User: Which surface of this bacterial CRM domain-containing protein does the antibody Fv cover?
Target: MHLTQSQLRHLRGLGHKLKPVVTVAGRGLTESVIEEIDSSVAHHELMKIKLNVGDRELRDQLLEELCQRLKLRLVQRVGNTALVFRRNPQRPRVELGK
Starting Fv: VH: QVQLQQSGAELVRPGTSVKISCKASGYTFTRYYMGWVKQRPGHGLEWIGDINTRYNYINYNEKFKGKATLTADTSSSTAYMQLSSLTSEDSAVYFCATGDQTFEYWGQGTTLTVSS VL: DIQMTQSSSSFSVSLGDRTTITCKASEDIEKFLAWFQQKPGNAPRLLISGASTLQTGVPSRFSGSGSGKDYTLSITSLQTEDVATYYCQQYLSNPFTFGGGTKLEIK

A model of the two together, with the target as the first chain:
Amino acid sequence: MHLTQSQLRHLRGLGHKLKPVVTVAGRGLTESVIEEIDSSVAHHELMKIKLNVGDRELRDQLLEELCQRLKLRLVQRVGNTALVFRRNPQRPRVELGK
Amino acid sequence: QVQLQQSGAELVRPGTSVKISCKASGYTFTRYYMGWVKQRPGHGLEWIGDINTRYNYINYNEKFKGKATLTADTSSSTAYMQLSSLTSEDSAVYFCATGDQTFEYWGQGTTLTVSS
Amino acid sequence: DIQMTQSSSSFSVSLGDRTTITCKASEDIEKFLAWFQQKPGNAPRLLISGASTLQTGVPSRFSGSGSGKDYTLSITSLQTEDVATYYCQQYLSNPFTFGGGTKLEIK
């Protein structure tokens, strides 16, 4: 799904006050955490994930893998949190703006 | 049934290296991270690191960087830990362990004795 | 590093009694806590994950509770096979750390 720069800015604004819905603990991307993220993003569409790994390089690798595997758009990253988006066309919830 | 079978006990001299194997069966090897844990008498349990057996991401305890090297061979469903520059502080029982959230399944342990 | 403290290193308990083992983390670990049982000569056995989720095959006399920094393992109706050392472990952040262990003996 393509998002315009205006839509990305809008999503960042919506995400500013969100709290992490799922924590990826230091073990990383386990099957159960991937399933939890998949279900949560289907429900929320726009959500924050806390990546509680100490190594910045590992955190970047895990986030890239997660987004590729679950077809997520990375909207913003601040420290150890990532704001991700995936449209649920069956039940849209998040207004994208123009 | 999930089984982790470790290589046998090792008696080695200081300054050498050793490679401990952990052969997995009863589950899809790439489904779970493989972890390694050190246990010395009187010192409890220390986590060494985890390896993602699918993509070979390695998450080391900083204390063990340079001491331990984790690898995995998916074709043989076997994880390895190499310990280098051995000293008496490395004498311990070493476990491999796997599972989804934390360490659900454990190998039998490999006793390493470093003796001058 | 997150330090895990088990204040009692050992104690004796009568058969059939209830006992609790405590574990304190140096930081909030958000219920990313496991309890392991280890008998001499054996590998640890996972009893509880997520602070309170009992592993399949673990007797219901075991239970876990807690949040934030403070966690407990409870054993009701203690039995002879429960003689072991019990370890807590946080798995929120690297390095994953274990408590020092609590050895449980029967009087």

Model: It covers the Ala25–Thr30 loop and neighbouring strands and helices. Numbering runs sequentially along the target, heavy chain (HC) and light chain (LC). All structures and binding changes here are computed, not measured.

User: HC Asp100 hydrogen-bonds to the target's Ser32 and Glu31 backbone; LC Phe32 rests on Thr23 and Ala25. Would HC D100Y with LC F32Y bind more poorly?

Model: Yes, far more poorly, by prediction. No reliable pose emerges. Tyrosine may be too bulky to replace aspartate against that helix.

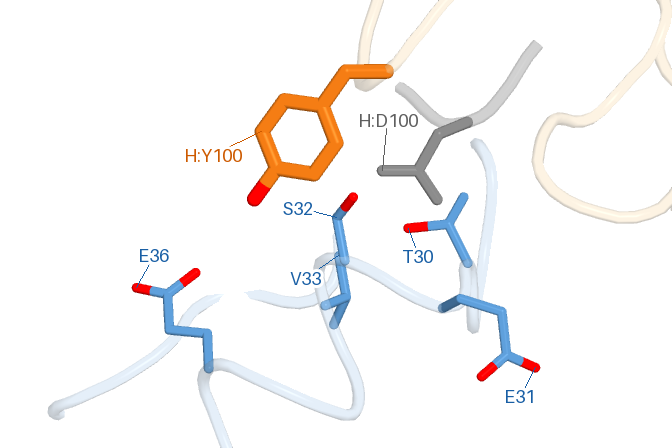
HC D100Y near Glu31 and Ser32, with old side chains gray, new ones orange and target residues blue. Each close-up shows one of several predicted models, with close polar atoms joined by dashes; only those that persist from model to model count as bonds in the text.

User: Would you keep HC D100E with LC S93I? Ser93 grazes the target's Gly26 and Asn52.

Model: Drop it; predicted binding suffers badly, and placement is uncertain. Glutamate retains the charge but may overreach Asp100's partners.

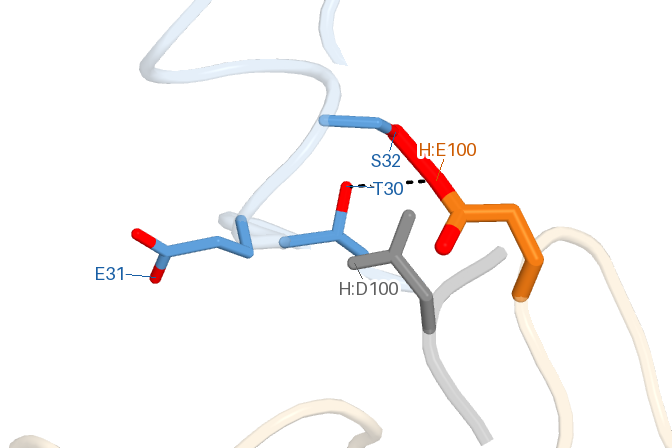
HC D100E beside Thr30, Glu31 and Ser32.

User: HC Gln101 brushes the target's Arg27 and Ser32; HC Thr102's backbone bonds to Arg27. True or false: Q101E with T102Q weakens binding.

Model: False; predicted binding strengthens, making this the current lead. Glu101 packs against Ser32 and HC Arg31 reaches the target's Glu31, perhaps outweighing the bond lost at 102.

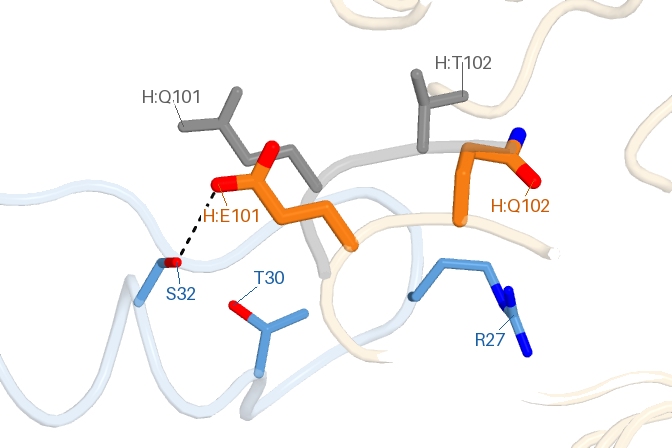
HC Q101E and T102Q near Arg27, Thr30 and Ser32.

User: HC Asn52 and Tyr57 hydrogen-bond to the target's Glu65, and Tyr57 covers Leu58, Gln61 and Leu62. How do N52W and Y57N affect the bound state?

Model: It is destabilised in the model. Trp52 meets Leu29 and Asn57 bonds to Gln61, but that probably cannot replace the ring's coverage of the leucines.

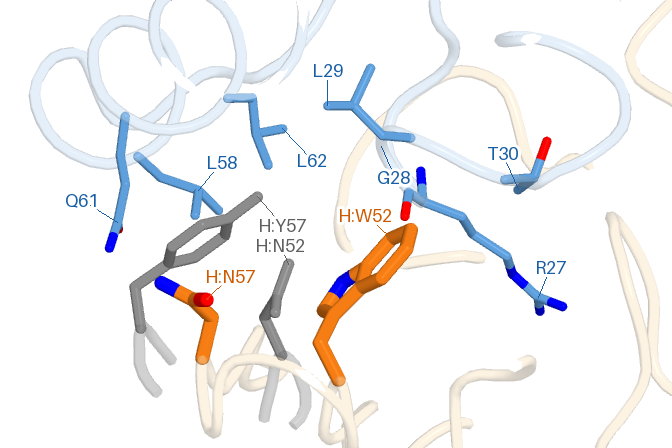
HC N52W and Y57N near Leu29, Leu58 and Gln61.

User: HC Tyr55 also leans on Glu65. Is binding preserved with HC Y55F and Y57E?

Model: No, predicted binding is reduced. Phe55 keeps that contact, but Glu57 sits near Glu65, where like charges probably repel.

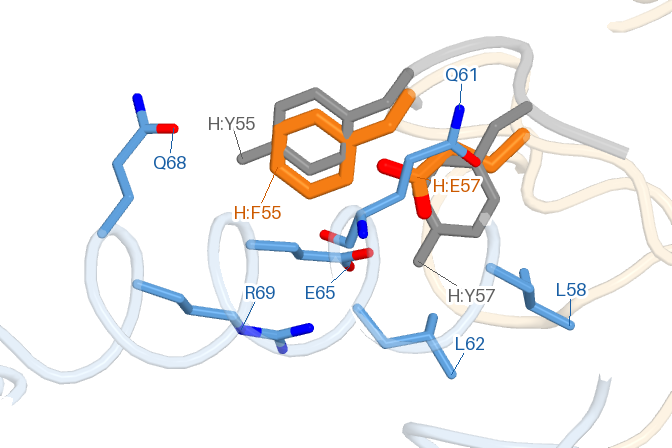
HC Y55F and Y57E near Gln61 and Glu65.

User: HC Tyr33 touches the target's Arg27 and bonds to Leu29's backbone, HC Gln102 skims Arg27, and LC Asn94 lacks a steady partner. Are HC Y33F, HC Q102T and LC N94Y bad news?

Model: No, good news for predicted binding; this becomes the current lead. Phe33 stays on Arg27, Tyr94 adds packing on Gly26 and Arg27, and HC Arg31 forms a salt bridge with Glu31. Enclosing the arginine plausibly helps, although HC Tyr57 loses its hold on Leu62 and Glu65.

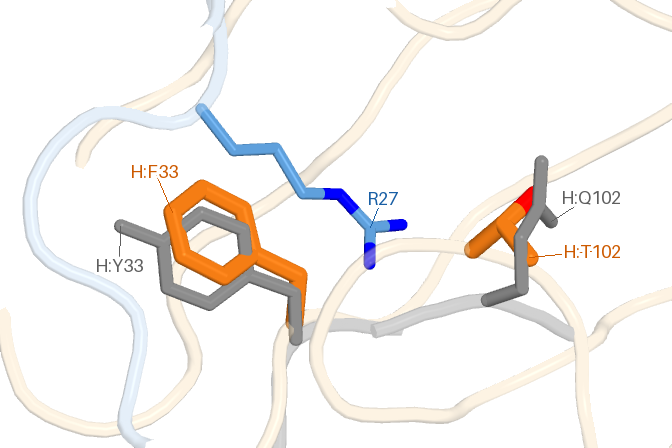
HC Y33F and Q102T around Arg27, with the old binder overlaid on the new pose.

User: HC Tyr57 now only grazes Leu58, and LC Tyr91 brushes Ala25 and Gly26. Would HC Y57K with LC Y91F make a poorer binder?

Model: No, a better one by prediction, and it becomes the current lead. Lys57 forms a salt bridge with the target's Asp55, and HC Tyr55 bonds to Glu65. With Phe91 still peripheral, the new charge pair is the likelier explanation.

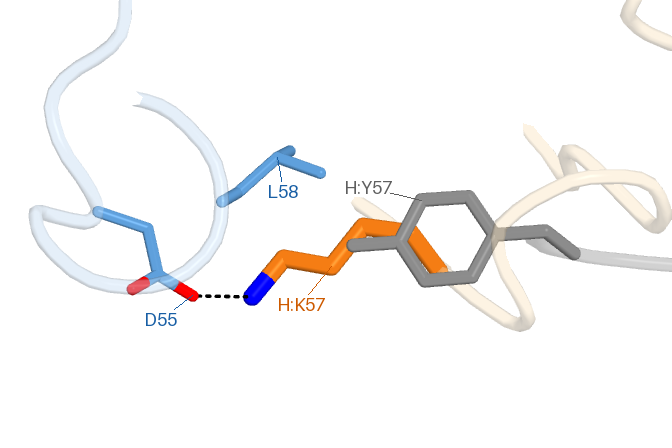
HC Y57K near Asp55 and Leu58.

User: HC Asp50 pairs with Arg27, HC Arg54 lies near the target's Arg69, and HC Asp100 holds Glu31 and Ser32. Keep or drop D50V, R54W and D100R together?

Model: Drop them; predicted binding falls steeply, with no dependable pose. Removing two well-paired aspartates probably outweighs any relief of repulsion from Arg69.

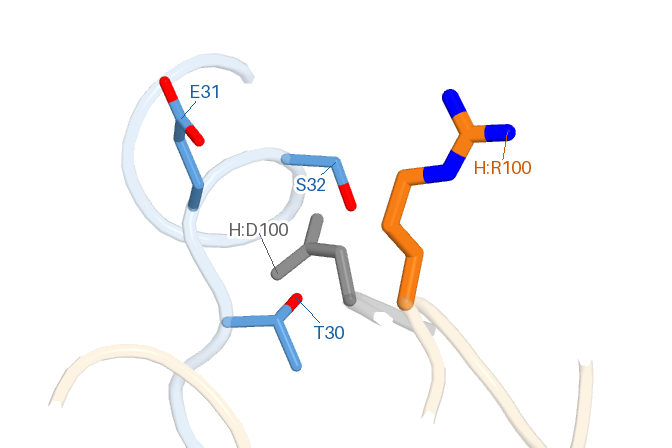
HC D100R beside Thr30, Glu31 and Ser32.

User: True or false: HC D100E with LC F32P, at the Ser32 and Thr23–Ala25 contacts respectively, weakens binding.

Model: True, greatly, in the prediction, and no convincing complex forms. Glutamate may again fit poorly, while proline removes a packing ring and could distort its loop.

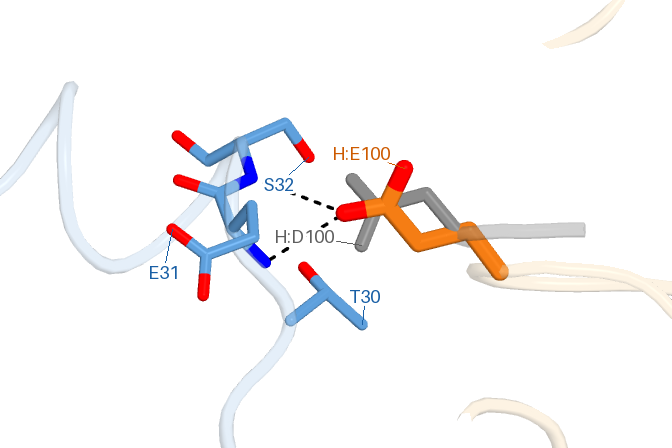
HC D100E near Thr30, Glu31 and Ser32.

User: HC Arg31 pairs with Glu31, Phe33 packs against Arg27, and Thr102 skims it. What do HC R31K, F33Q and T102D do to the bound state?

Model: They strongly destabilise the modelled complex. Gln33 still contacts Arg27, but Lys31 and Asp102 find no steady partner, and HC Asp100 loses a bond to Ser32. Positive charge alone seems insufficient at HC 31.

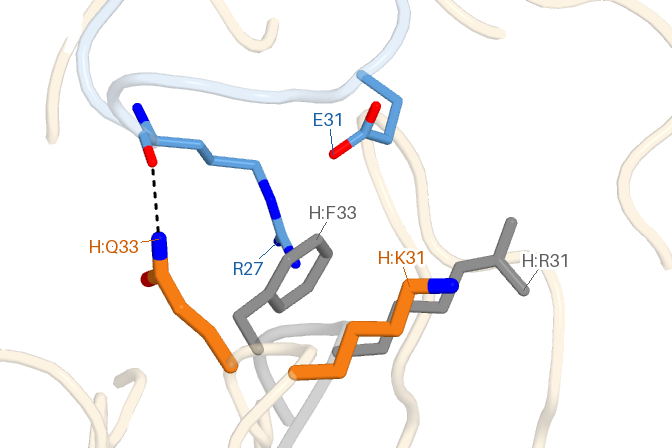
HC F33Q and R31K near Arg27 and Glu31.

User: HC Phe33 rests on Arg27, HC Phe103 brushes it, and LC Tyr94 covers Gly26. Does binding survive HC F33Y, HC F103P and LC Y94L?

Model: It is predicted to decline. Tyr33 retains its packing, but Pro103 and Leu94 make no lasting contact, suggesting the lost rings matter.

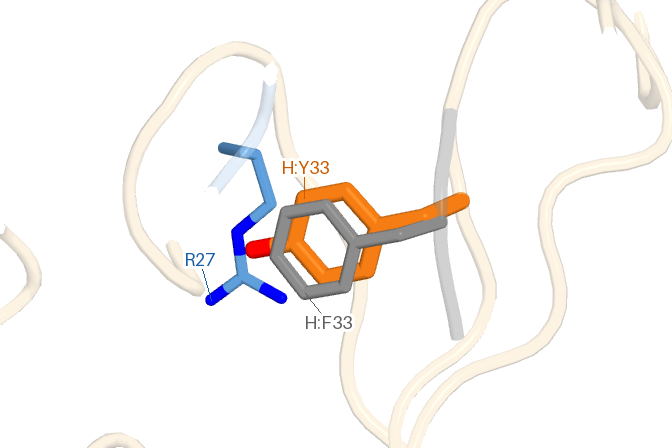
HC F33Y beside Arg27.

User: LC Glu30 bonds to the target's Thr23 and pairs with Lys50, much as HC Arg31 pairs with Glu31. Is HC R31Y with LC E30T bad news?

Model: Yes, very bad for predicted binding. Tyr31 disengages and Thr30 only grazes Thr23. Losing two salt bridges is the likely cause.

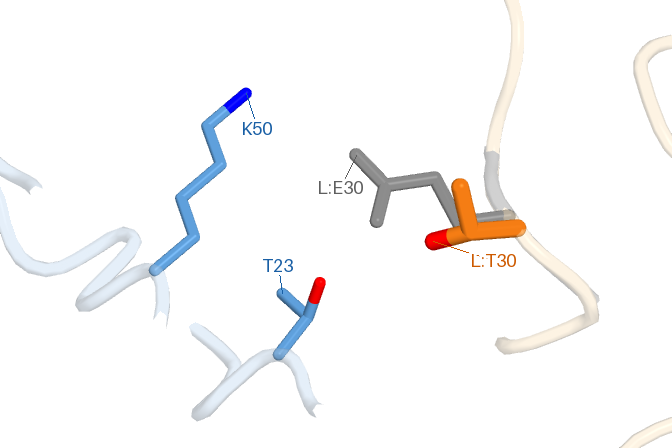
LC E30T near Thr23 and Lys50.

User: LC Leu92's backbone bonds to the target's Gly26 and Asn52. LC Ser93 skims that asparagine, and HC Asn52 skims Arg27. Would HC N52Y with LC L92P and S93I bind more poorly?

Model: Yes, far more poorly in the model, with no trustworthy pose. Proline lacks a backbone NH and restricts loop shape, which could break Leu92's bonds.

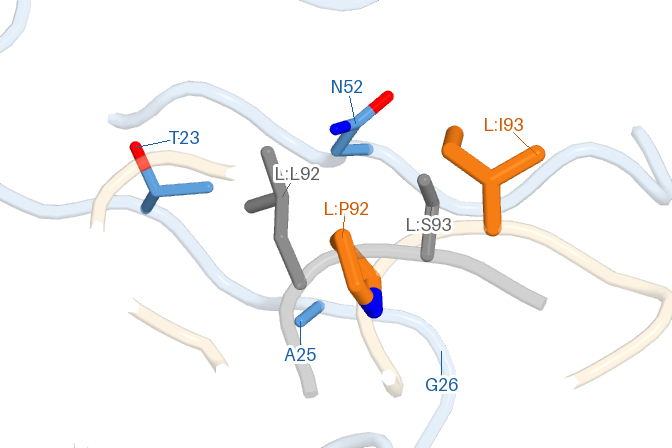
LC L92P and S93I near Gly26 and Asn52.

User: Keep or drop HC R31V with K57L, at the salt bridges to Glu31 and Asp55?

Model: Drop it; predicted binding suffers. Val31 packs against Glu31, but Leu57 loses contact. HC Arg54 takes over pairing with Glu31, perhaps cushioning the loss.

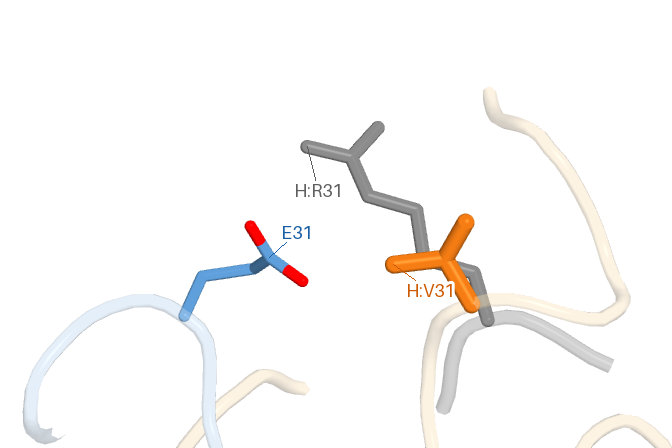
HC R31V beside Glu31.

User: True or false: HC F33R with T102D, replacing Arg27's packing partner and a glancing neighbour, weakens binding.

Model: True; predicted binding drops sharply. The pose is unresolved, but an arginine facing the target's Arg27 would probably be repelled.

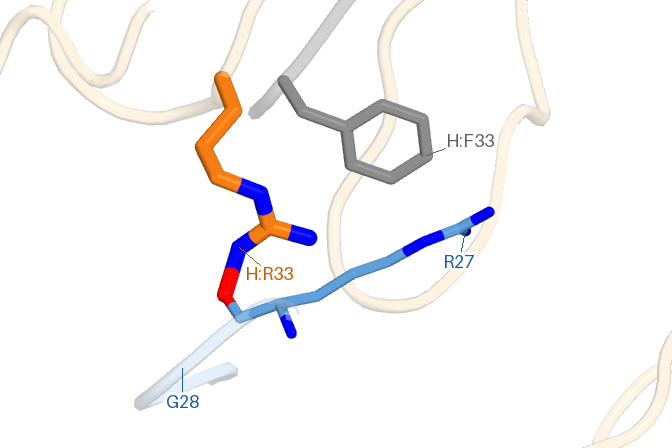
HC F33R near Arg27 and Gly28.

User: HC Tyr32 brushes Glu31; HC Tyr55 covers Leu58 and Leu62 and bonds to Glu65. How do Y32V and Y55V affect the bound state?

Model: It is predicted to be destabilised. Neither valine holds a contact, and the bridge from HC Lys57 to Asp55 disappears. Valine is probably too short to reach the helix.

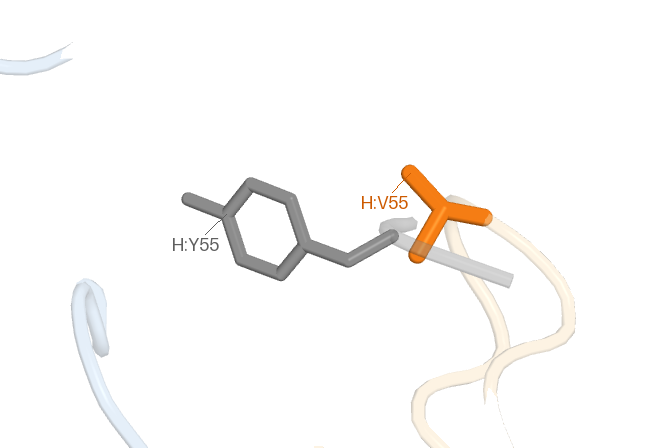
HC Y55V, with the old binder overlaid on the new pose and no target residue close enough to draw.

User: Which design is best overall?

Model: The current lead, carrying HC Y33F, Y57K and Q101E with LC Y91F and N94Y. It has a confidently modelled interface and far better predicted binding than the start.
Final Fv: VH: QVQLQQSGAELVRPGTSVKISCKASGYTFTRYFMGWVKQRPGHGLEWIGDINTRYNKINYNEKFKGKATLTADTSSSTAYMQLSSLTSEDSAVYFCATGDETFEYWGQGTTLTVSS VL: DIQMTQSSSSFSVSLGDRTTITCKASEDIEKFLAWFQQKPGNAPRLLISGASTLQTGVPSRFSGSGSGKDYTLSITSLQTEDVATYYCQQFLSYPFTFGGGTKLEIK

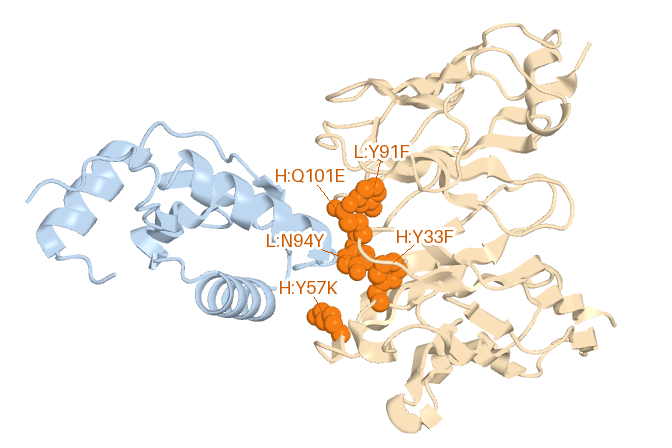
The final complex, with the target pale blue, the binder pale orange and changed side chains as orange spheres.

User: What does this target want from a binder?

Model: The predictions favor surrounding its Gly26 and Arg27 with rings at HC 33, LC 94 and LC 96, while HC Asp50 balances the arginine's charge. Short, acidic HC Asp100 bonds to the helix at Glu31 and Ser32, supported by HC Glu101. LC Leu92 supplies backbone bonds, and LC Phe32 and HC Tyr55 add aromatic packing.

Around these, they favor complementary charges: HC Arg31 for the target's Glu31, HC Lys57 for Asp55, and LC Glu30 for Lys50. They disfavor larger residues at HC 100, like charges facing Arg27 or Glu65, prolines in the contact loops and small replacements for packing rings. Every mutant combines mutations, so each position's individual role remains an inference.